# Fitting a nanobody to a bacterial SET domain

The chemical problem at this site was a mixed surface. The target, a SET domain-containing protein from Gammaproteobacteria, presented strands and loops in which greasy side chains lay among acids and backbone polar groups. A binder had to cover the former without leaving the latter stripped of water and short of partners.

Target sequence: MANKVLVKESGIHGLGLFAKQKIRKGEVIGAIKPKRAKRNGPHVLWVSDTEGHKVEGPLRYINHSPAPNACYCDDLTVIALKDIQPGDEITHNYGTDWHQE

Starting nanobody: QVQLVETGGGLVQAGGSLRLSCVASGGLLIYYRMGWFRQAPGKERDFVAGISSLGTSTYYQDSVKGRFTISRDNAKNTVYLQMNSLKPEDTAVYYCKARNLFGPSSSDGGGVWGRGTLVTVSS

Predicted structure:
Amino acid sequence: MANKVLVKESGIHGLGLFAKQKIRKGEVIGAIKPKRAKRNGPHVLWVSDTEGHKVEGPLRYINHSPAPNACYCDDLTVIALKDIQPGDEITHNYGTDWHQE
Amino acid sequence: QVQLVETGGGLVQAGGSLRLSCVASGGLLIYYRMGWFRQAPGKERDFVAGISSLGTSTYYQDSVKGRFTISRDNAKNTVYLQMNSLKPEDTAVYYCKARNLFGPSSSDGGGVWGRGTLVTVSS
Repeated sequence: MANKVLVKESGIHGLGLFAKQKIRKGEVIGAIKPKRAKRNGPHVLWVSDTEGHKVEGPLRYINHSPAPNACYCDDLTVIALKDIQPGDEITHNYGTDWHQE
Repeated sequence: QVQLVETGGGLVQAGGSLRLSCVASGGLLIYYRMGWFRQAPGKERDFVAGISSLGTSTYYQDSVKGRFTISRDNAKNTVYLQMNSLKPEDTAVYYCKARNLFGPSSSDGGGVWGRGTLVTVSS
């Protein structure tokens, strides 16, 4: 992961996650270390109705886009939805109810 | 917000098969955990089957294992429930549900329901 991505200022919001090298469609960008959360929060990924995990590290900086190039998955990975070129910001569609803190 | 419409319900004889479809609009299903639930007359809505956002994991109520198969086609924005070897006790309104992975309305996983499709299994 460290060779694929970096965190820097985003044109979307605050800090963002960016590709350092080409990432191919379907490639795993990173894995989320399991960390059970007791309640919801801005970086809690829900794998079931009752199981949430706090996303830590660089993956927490993935910004929203309505036309994203990546996806958080309920197996605790982030995967590329399309080819991502070096310098591209990595984005996910969090849905309409999501609010950036 | 994503909106869900179930189709494929109807009347079928015991031992028969049906395929339910859940088509989404207003959002992409790849961002959601998906599930099928059913509600028989006078009963609570029960879990039937679930599928992970990429389709790599599936889950089934014991009473339907080996007979029902959940699948998804994210390119068509659709989730399916293939129902084989149907029994009269499978008679219910079947609902699909999409659950957000993140967000303030998702403290219990969040979610959107379809409006359901009736399956009637005659003996």

Residues are numbered sequentially along each chain, not by an antibody scheme, and every mutation is in the binder. All structures and binding effects here were predicted, not measured.

## The binder's three loops

The starting nanobody was our initial lead, and it had no reliable pose. The first variant combined Y31T in CDR1, L54F in CDR2 and L101W in CDR3, so there were no old contacts to describe. This binder was predicted to underperform the current lead. It had no dependable pose either, leaving the loss unexplained.

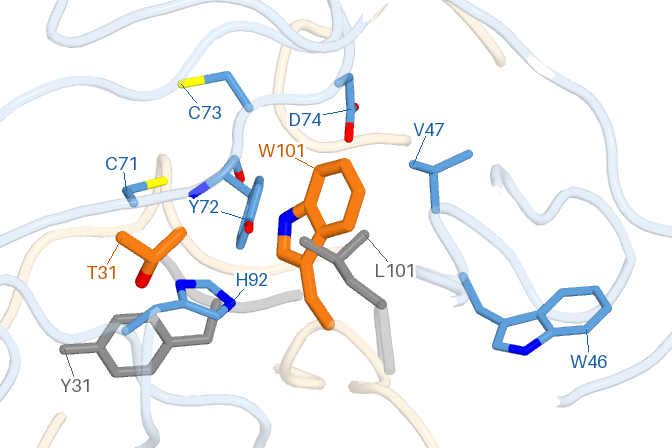
L101W and Y31T near target W46, Y72 and H92, with old side chains gray, new ones orange and target residues blue. Each close-up shows one of several predicted models, with close polar atoms joined by dashes; some don't hold up in repeat predictions, and the text doesn't count them.

Next came G103S, S107D and D108S, at CDR3 positions with no established contacts. According to the structural model, they left binding about the same. The pose remained uncertain, and we kept the starting design.

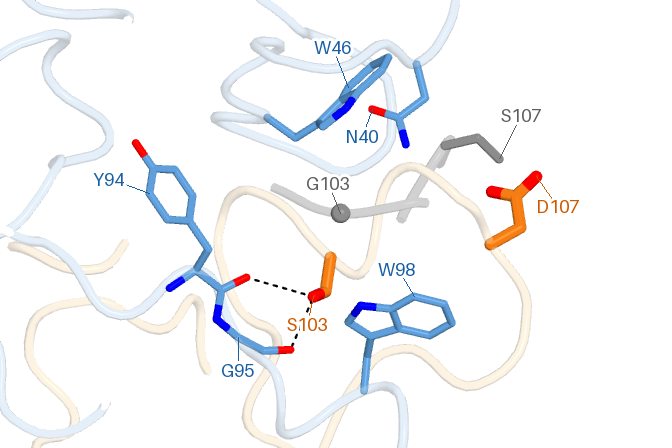
G103S and S107D near target N40, W46 and Y94.

Y31D, S53L and G109Y changed one residue in each loop, again with no known partners. For this variant, the interface was predicted to bind worse. No trustworthy pose emerged to suggest why.

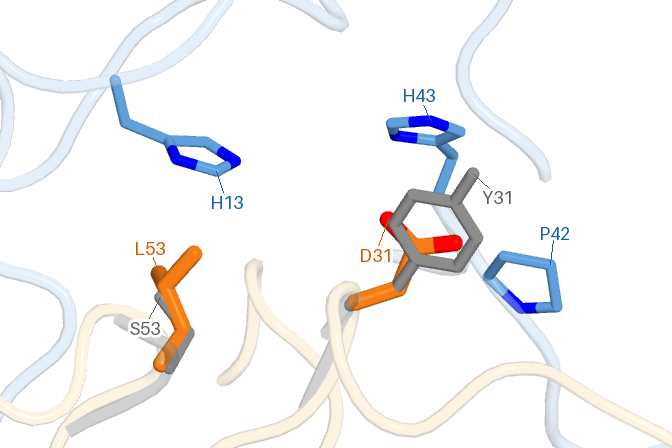
Y31D and S53L near target H13, P42 and H43, with the old binder laid onto the new pose.

Y31F, L54M and N100D also spanned the loops of the unplaced starting design. Together they were a large predicted gain for binding, and this variant became the current lead.

Now we had a pose. Binder F31 nestled against target P68, C71, L81, H92 and N93, a partly nonpolar patch plausibly suited to a ring without a hydroxyl. M54 lay against target C73 and D74, making a backbone hydrogen bond to D74. D100 rested on target G95 and T96 and hydrogen-bonded to T96 and the backbone of T96 and D97, despite D97's like charge. No single mutation could claim the credit.

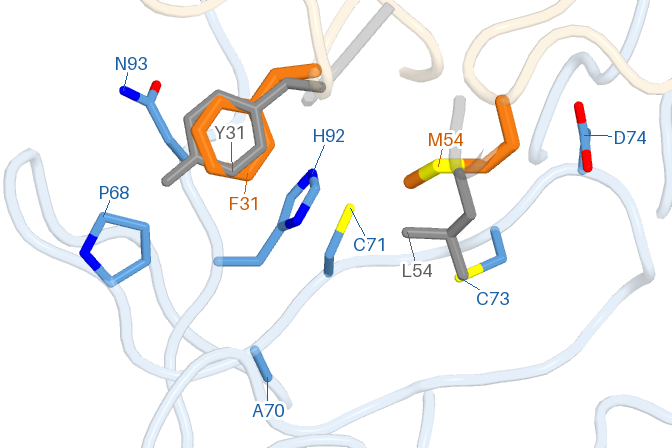
Y31F and L54M near target P68, C71, C73, D74 and H92.

## The target's acidic loop and the surface around Y72

M54K put a positive charge in place of the methionine touching target C73 and D74. The lysine variant underperformed the current lead in predicted binding.

K54 touched target C73 and I79, formed a salt bridge with D75 and hydrogen-bonded to T77, but lost the backbone bond to D74. Binder R33 and S53 gained contacts with target D74, while S52 lost its bond there. Binder Y32 also left target G95, and R33 stopped resting on W46. The new charge pair apparently did not repay that rearrangement.

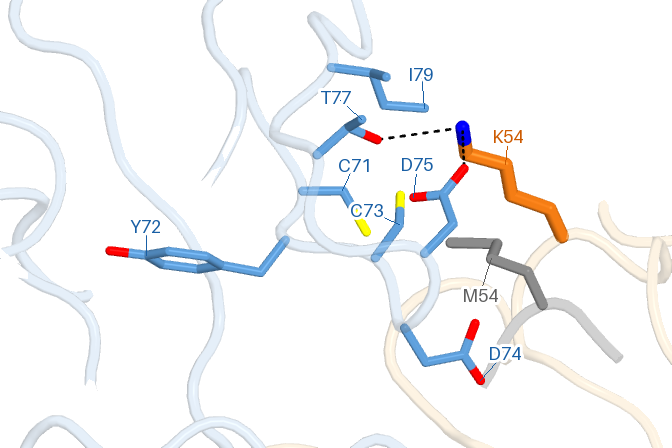
M54K near target C73, D74, D75, T77 and I79.

Then came F31P, R33E and S106R. F31 had occupied the patch around target C71, and S106 had only grazed target W46. R33, in CDR1, had lain along target W46, V47 and S48, bonding to the W46 backbone and pairing with D49. According to the model, these mutations greatly decreased binding, and the pose became unreliable. Removing the ring and putting an acid near target D49 were both plausible causes.

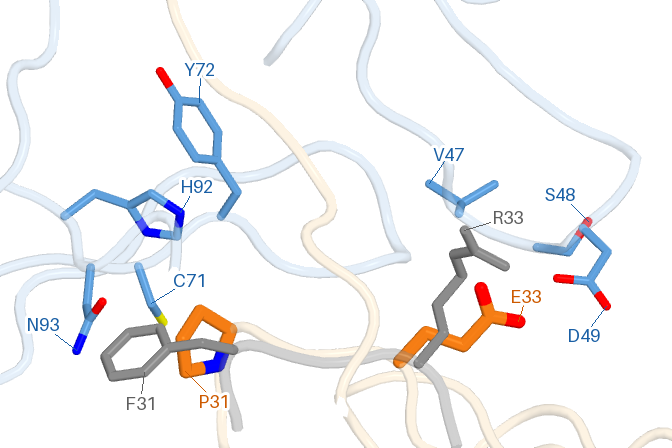
F31P and R33E near target V47, D49, C71 and H92.

Y59F, R99H and F102L arrived together. In CDR2, Y59 had touched target S48. In CDR3, R99 had formed a salt bridge with target D49, and F102 had sat among target H43, V44, L45, V55, Y72 and Y94. The modelled interface bound far worse, with no credible pose. Leucine may have underfilled the ring's space, though the other mutations could have contributed.

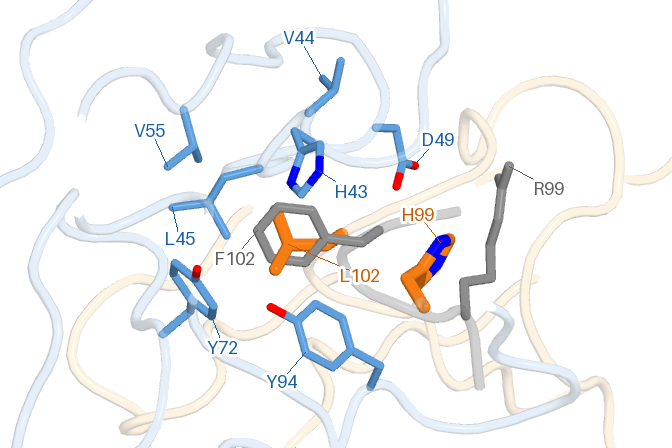
F102L and R99H near target H43, L45, D49, Y72 and Y94.

F102M changed only the phenylalanine in that hydrophobic and aromatic cluster. It was a large predicted loss for binding, and the pose was no longer dependable. Methionine is greasy too, so the cluster probably needed the shape of a flat, rigid ring as well.

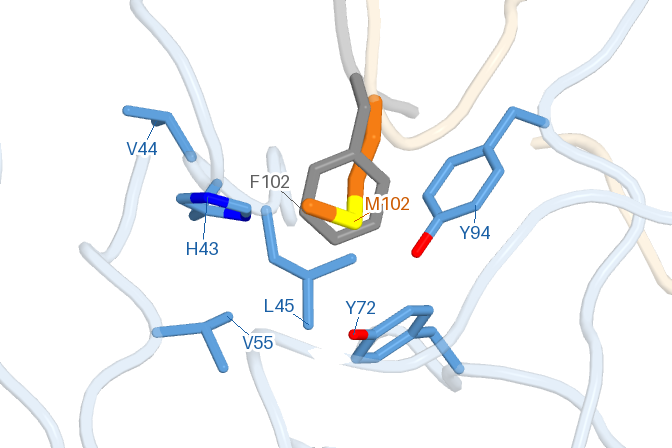
F102M among target H43, V44, L45, V55, Y72 and Y94.

The next variant carried Y32W, D100W and F102Y. Y32, in CDR1, had touched target G95, D100 had bonded to target T96 and D97, and F102 had filled the cluster. This binder was predicted to fall far short of the current lead, and could not be placed reliably. Tryptophan could not reproduce the aspartate's hydrogen bonding, and tyrosine might have buried a hydroxyl, but neither effect was isolated.

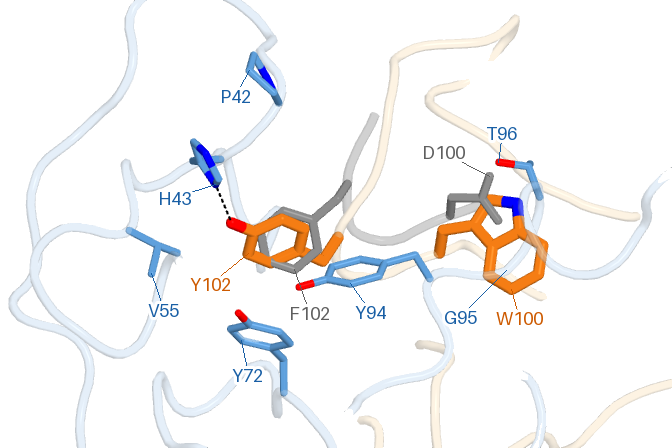
F102Y and D100W near target H43, Y72, Y94, G95 and T96.

## Polar contacts at target D74 and D49

S53N altered a CDR2 serine that only brushed target Y72, C73 and D74. According to the structural model, it increased binding, and we carried it forward. N53 hydrogen-bonded to the backbone of target Y72 and D74. Its longer amide side chain probably reached groups that serine could not engage well.

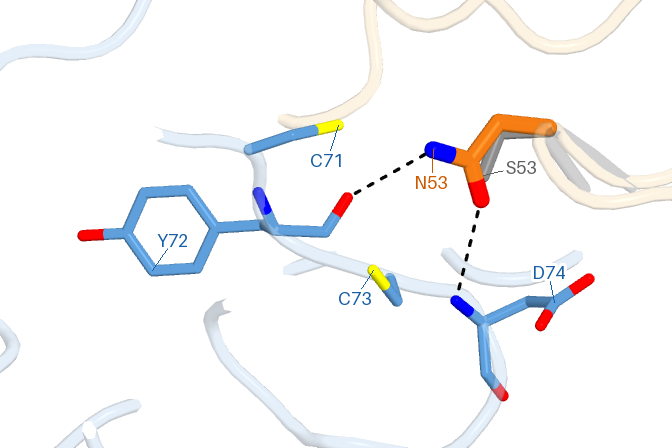
S53N beside target C71, Y72, C73 and D74.

N53R, R99Y and S105H replaced that asparagine, the arginine paired with target D49, and a CDR3 serine with no stable partner. For this variant, the interface was predicted to bind much worse, and the pose became uncertain. Arginine may have been too long for the backbone bonds at position 53, although its companions clouded the interpretation.

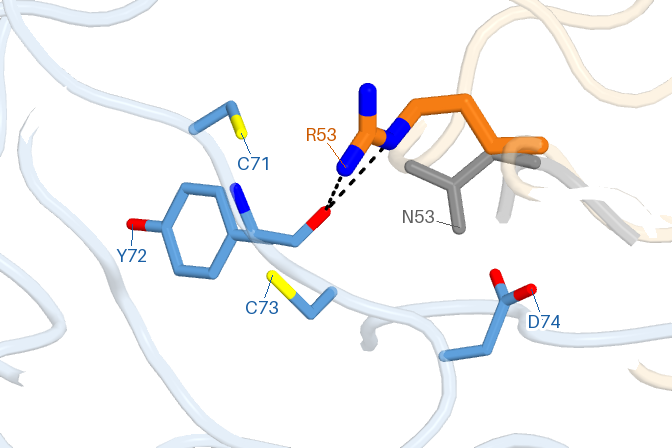
N53R beside target C71, Y72, C73 and D74.

We then had T56S, R99I and G103S. T56, in CDR2, had pressed against target D74 and hydrogen-bonded to it, including through the backbone. R99 had paired with target D49, and G103 had skimmed target N40 and W46. The combination was a predicted gain for binding and became the current lead.

S56 kept the hydrogen bonds, I99 had no lasting target contact, and S103 lightly touched target W46 and D97. Binder Y59 now met target D49, and binder P104 settled against target N40 and W46. That added packing may have helped, but we could not assign it to one mutation. The R99 salt bridge was evidently dispensable here, so its removal need not have explained the earlier losses.

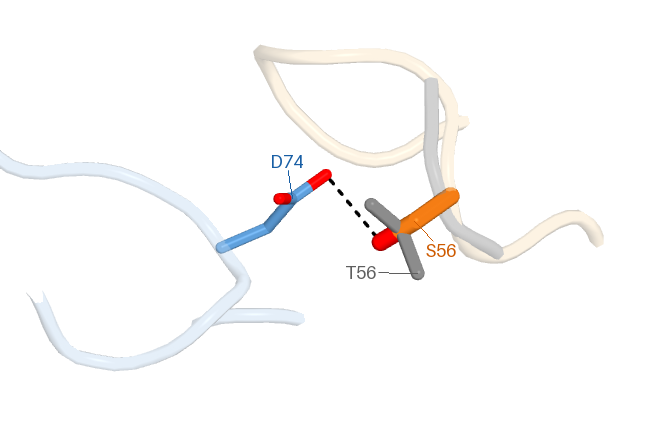
T56S beside target D74.

## CDR1 and the backbone contacts

I30Y, F31R and Y32P rewrote a stretch of CDR1. I30 had touched target C71 and L81, F31 had covered the patch from target P68 to N93, and Y32 had met target G95. This binder fell far below the current lead in predicted binding.

Y30 lay against target N93 and G95 instead, R31 retained only target C71, and P32 had no consistent partner. Binder L101 gained contact with target Y72, but the loss of nonpolar cover around C71 and L81 probably outweighed it.

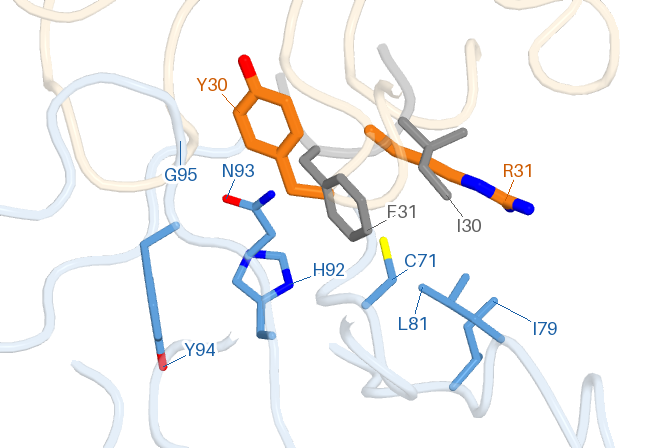
F31R and I30Y near target C71, L81, H92, N93 and G95.

M54H, G55N and D100M came next. M54 and its neighbor G55 had both made backbone bonds to target D74, while D100 had engaged target G95, T96 and D97. According to the model, the mutations sharply decreased binding.

H54 touched target C73 and I79, N55 bonded to target D75, and M100 merely grazed target Y94. Binder S103 gained a backbone bond to target N40, but S56 lost its backbone bond to D74, and the Y32 and R33 packing against target G95 and W46 disappeared. Disrupting the bonds at both D74 and T96 probably cost more than the replacements supplied. As with M54K, a shift toward target D75 accompanied weaker predicted binding.

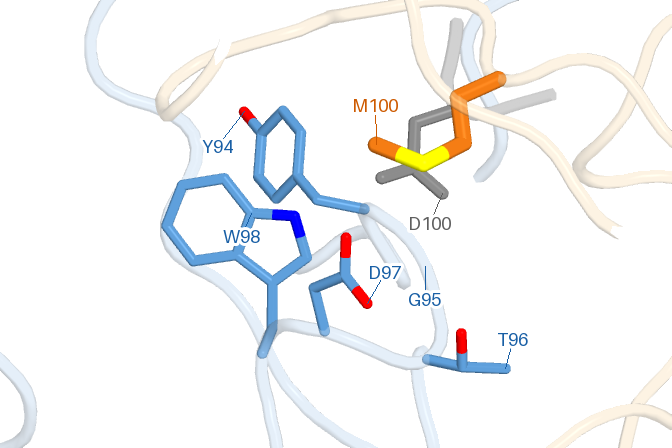
D100M near target Y94, G95, T96 and D97.

Another variant combined S52N, S56V and L101Y. Both CDR2 serines had hydrogen-bonded to target D74, while L101 had rested on target L45 and paired backbone to backbone with W46. The interface was predicted to bind far worse, with no reliable pose. Valine lacked the hydroxyl that serine and threonine shared at position 56, and the larger residues at 52 and 101 may have crowded their partners.

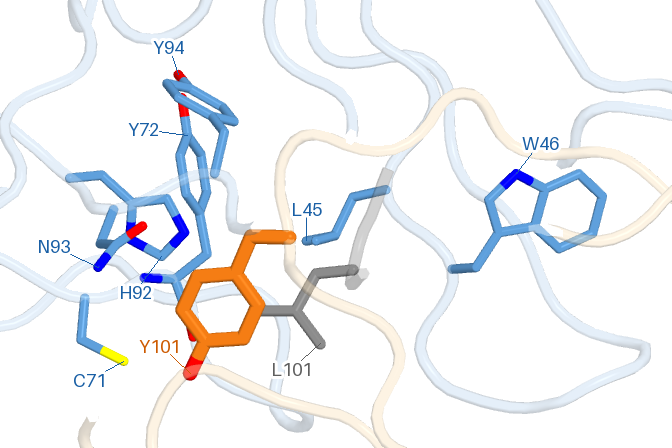
L101Y near target L45, W46 and Y72, with the variant laid onto the earlier design's pose.

F31M, Y32D and R33L replaced the ring near target C71, the tyrosine on target G95, and the arginine running from target W46 to D49. They were a large predicted loss for binding, and left no convincing pose. Losing both rings and a salt bridge offered several explanations that we could not separate.

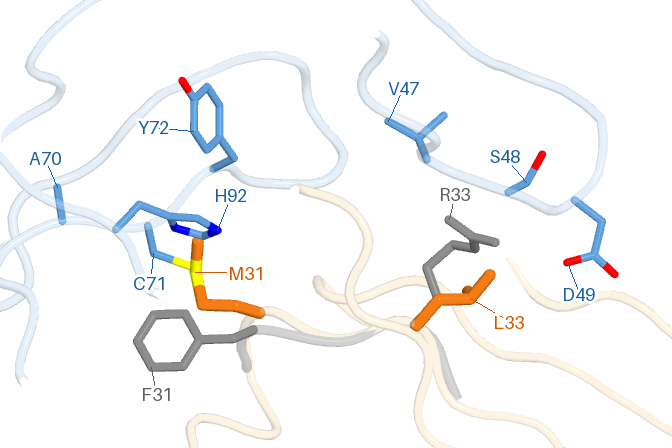
F31M and R33L near target V47, D49, C71 and H92, with the variant laid onto the earlier design's pose.

R33Y changed only the arginine that lay along the target's W46 strand and paired with D49. This binder was predicted to underperform the current lead by a wide margin, and its pose was uncertain. Arginine's combination of reach, hydrogen-bond donors and positive charge probably mattered, since tyrosine, like glutamate and leucine before it, could not supply all of these.

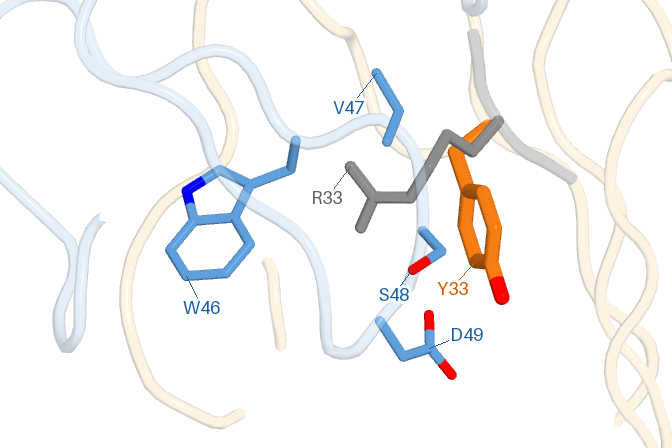
R33Y near target W46, V47, S48 and D49, with the variant laid onto the earlier design's pose.

## What the target asked of a binder

The best design carried Y31F, S53N, L54M, T56S, R99I, N100D and G103S. It had a confidently modelled interface and far better predicted binding than the start.

Final nanobody: QVQLVETGGGLVQAGGSLRLSCVASGGLLIFYRMGWFRQAPGKERDFVAGISNMGSSTYYQDSVKGRFTISRDNAKNTVYLQMNSLKPEDTAVYYCKAIDLFSPSSSDGGGVWGRGTLVTVSS

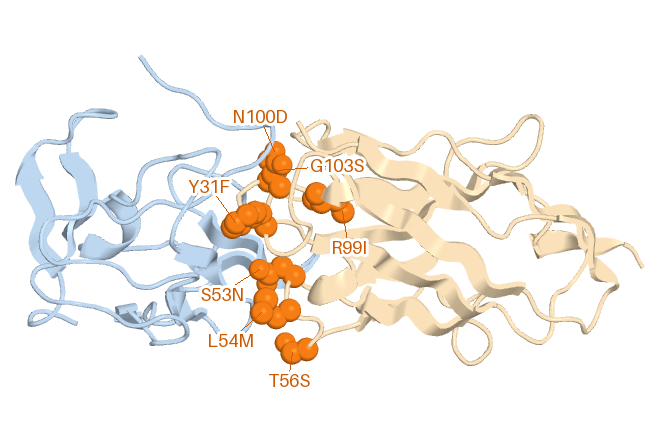
The whole final complex, with the target pale blue, the binder pale orange and side chains that differ from the start as orange spheres.

The predictions favored phenylalanine at binder position 102, among target L45, V55, Y72 and Y94, and arginine at 33, reaching along target W46 to D49. Single mutations supported both. They also favored nonpolar cover from binder I30 and F31 over target C71 and L81, although that evidence came from combined mutations.

Around target D74, the preferred CDR2 had small hydroxyl side chains at 52 and 56, asparagine at 53, and methionine and glycine at 54 and 55 making backbone bonds. In CDR3, the favored design set D100 against the backbone of target T96 and D97, and L101 along the target's W46 strand.

The changes to avoid, on these predictions, were swapping the ring at 102 for a flexible chain, removing the charge at 33, and trading the bonds to target D74 for contacts with D75. Salt bridges were not all equally useful: predicted binding fell when K54 added one, and rose in a variant that gave up the one from R99.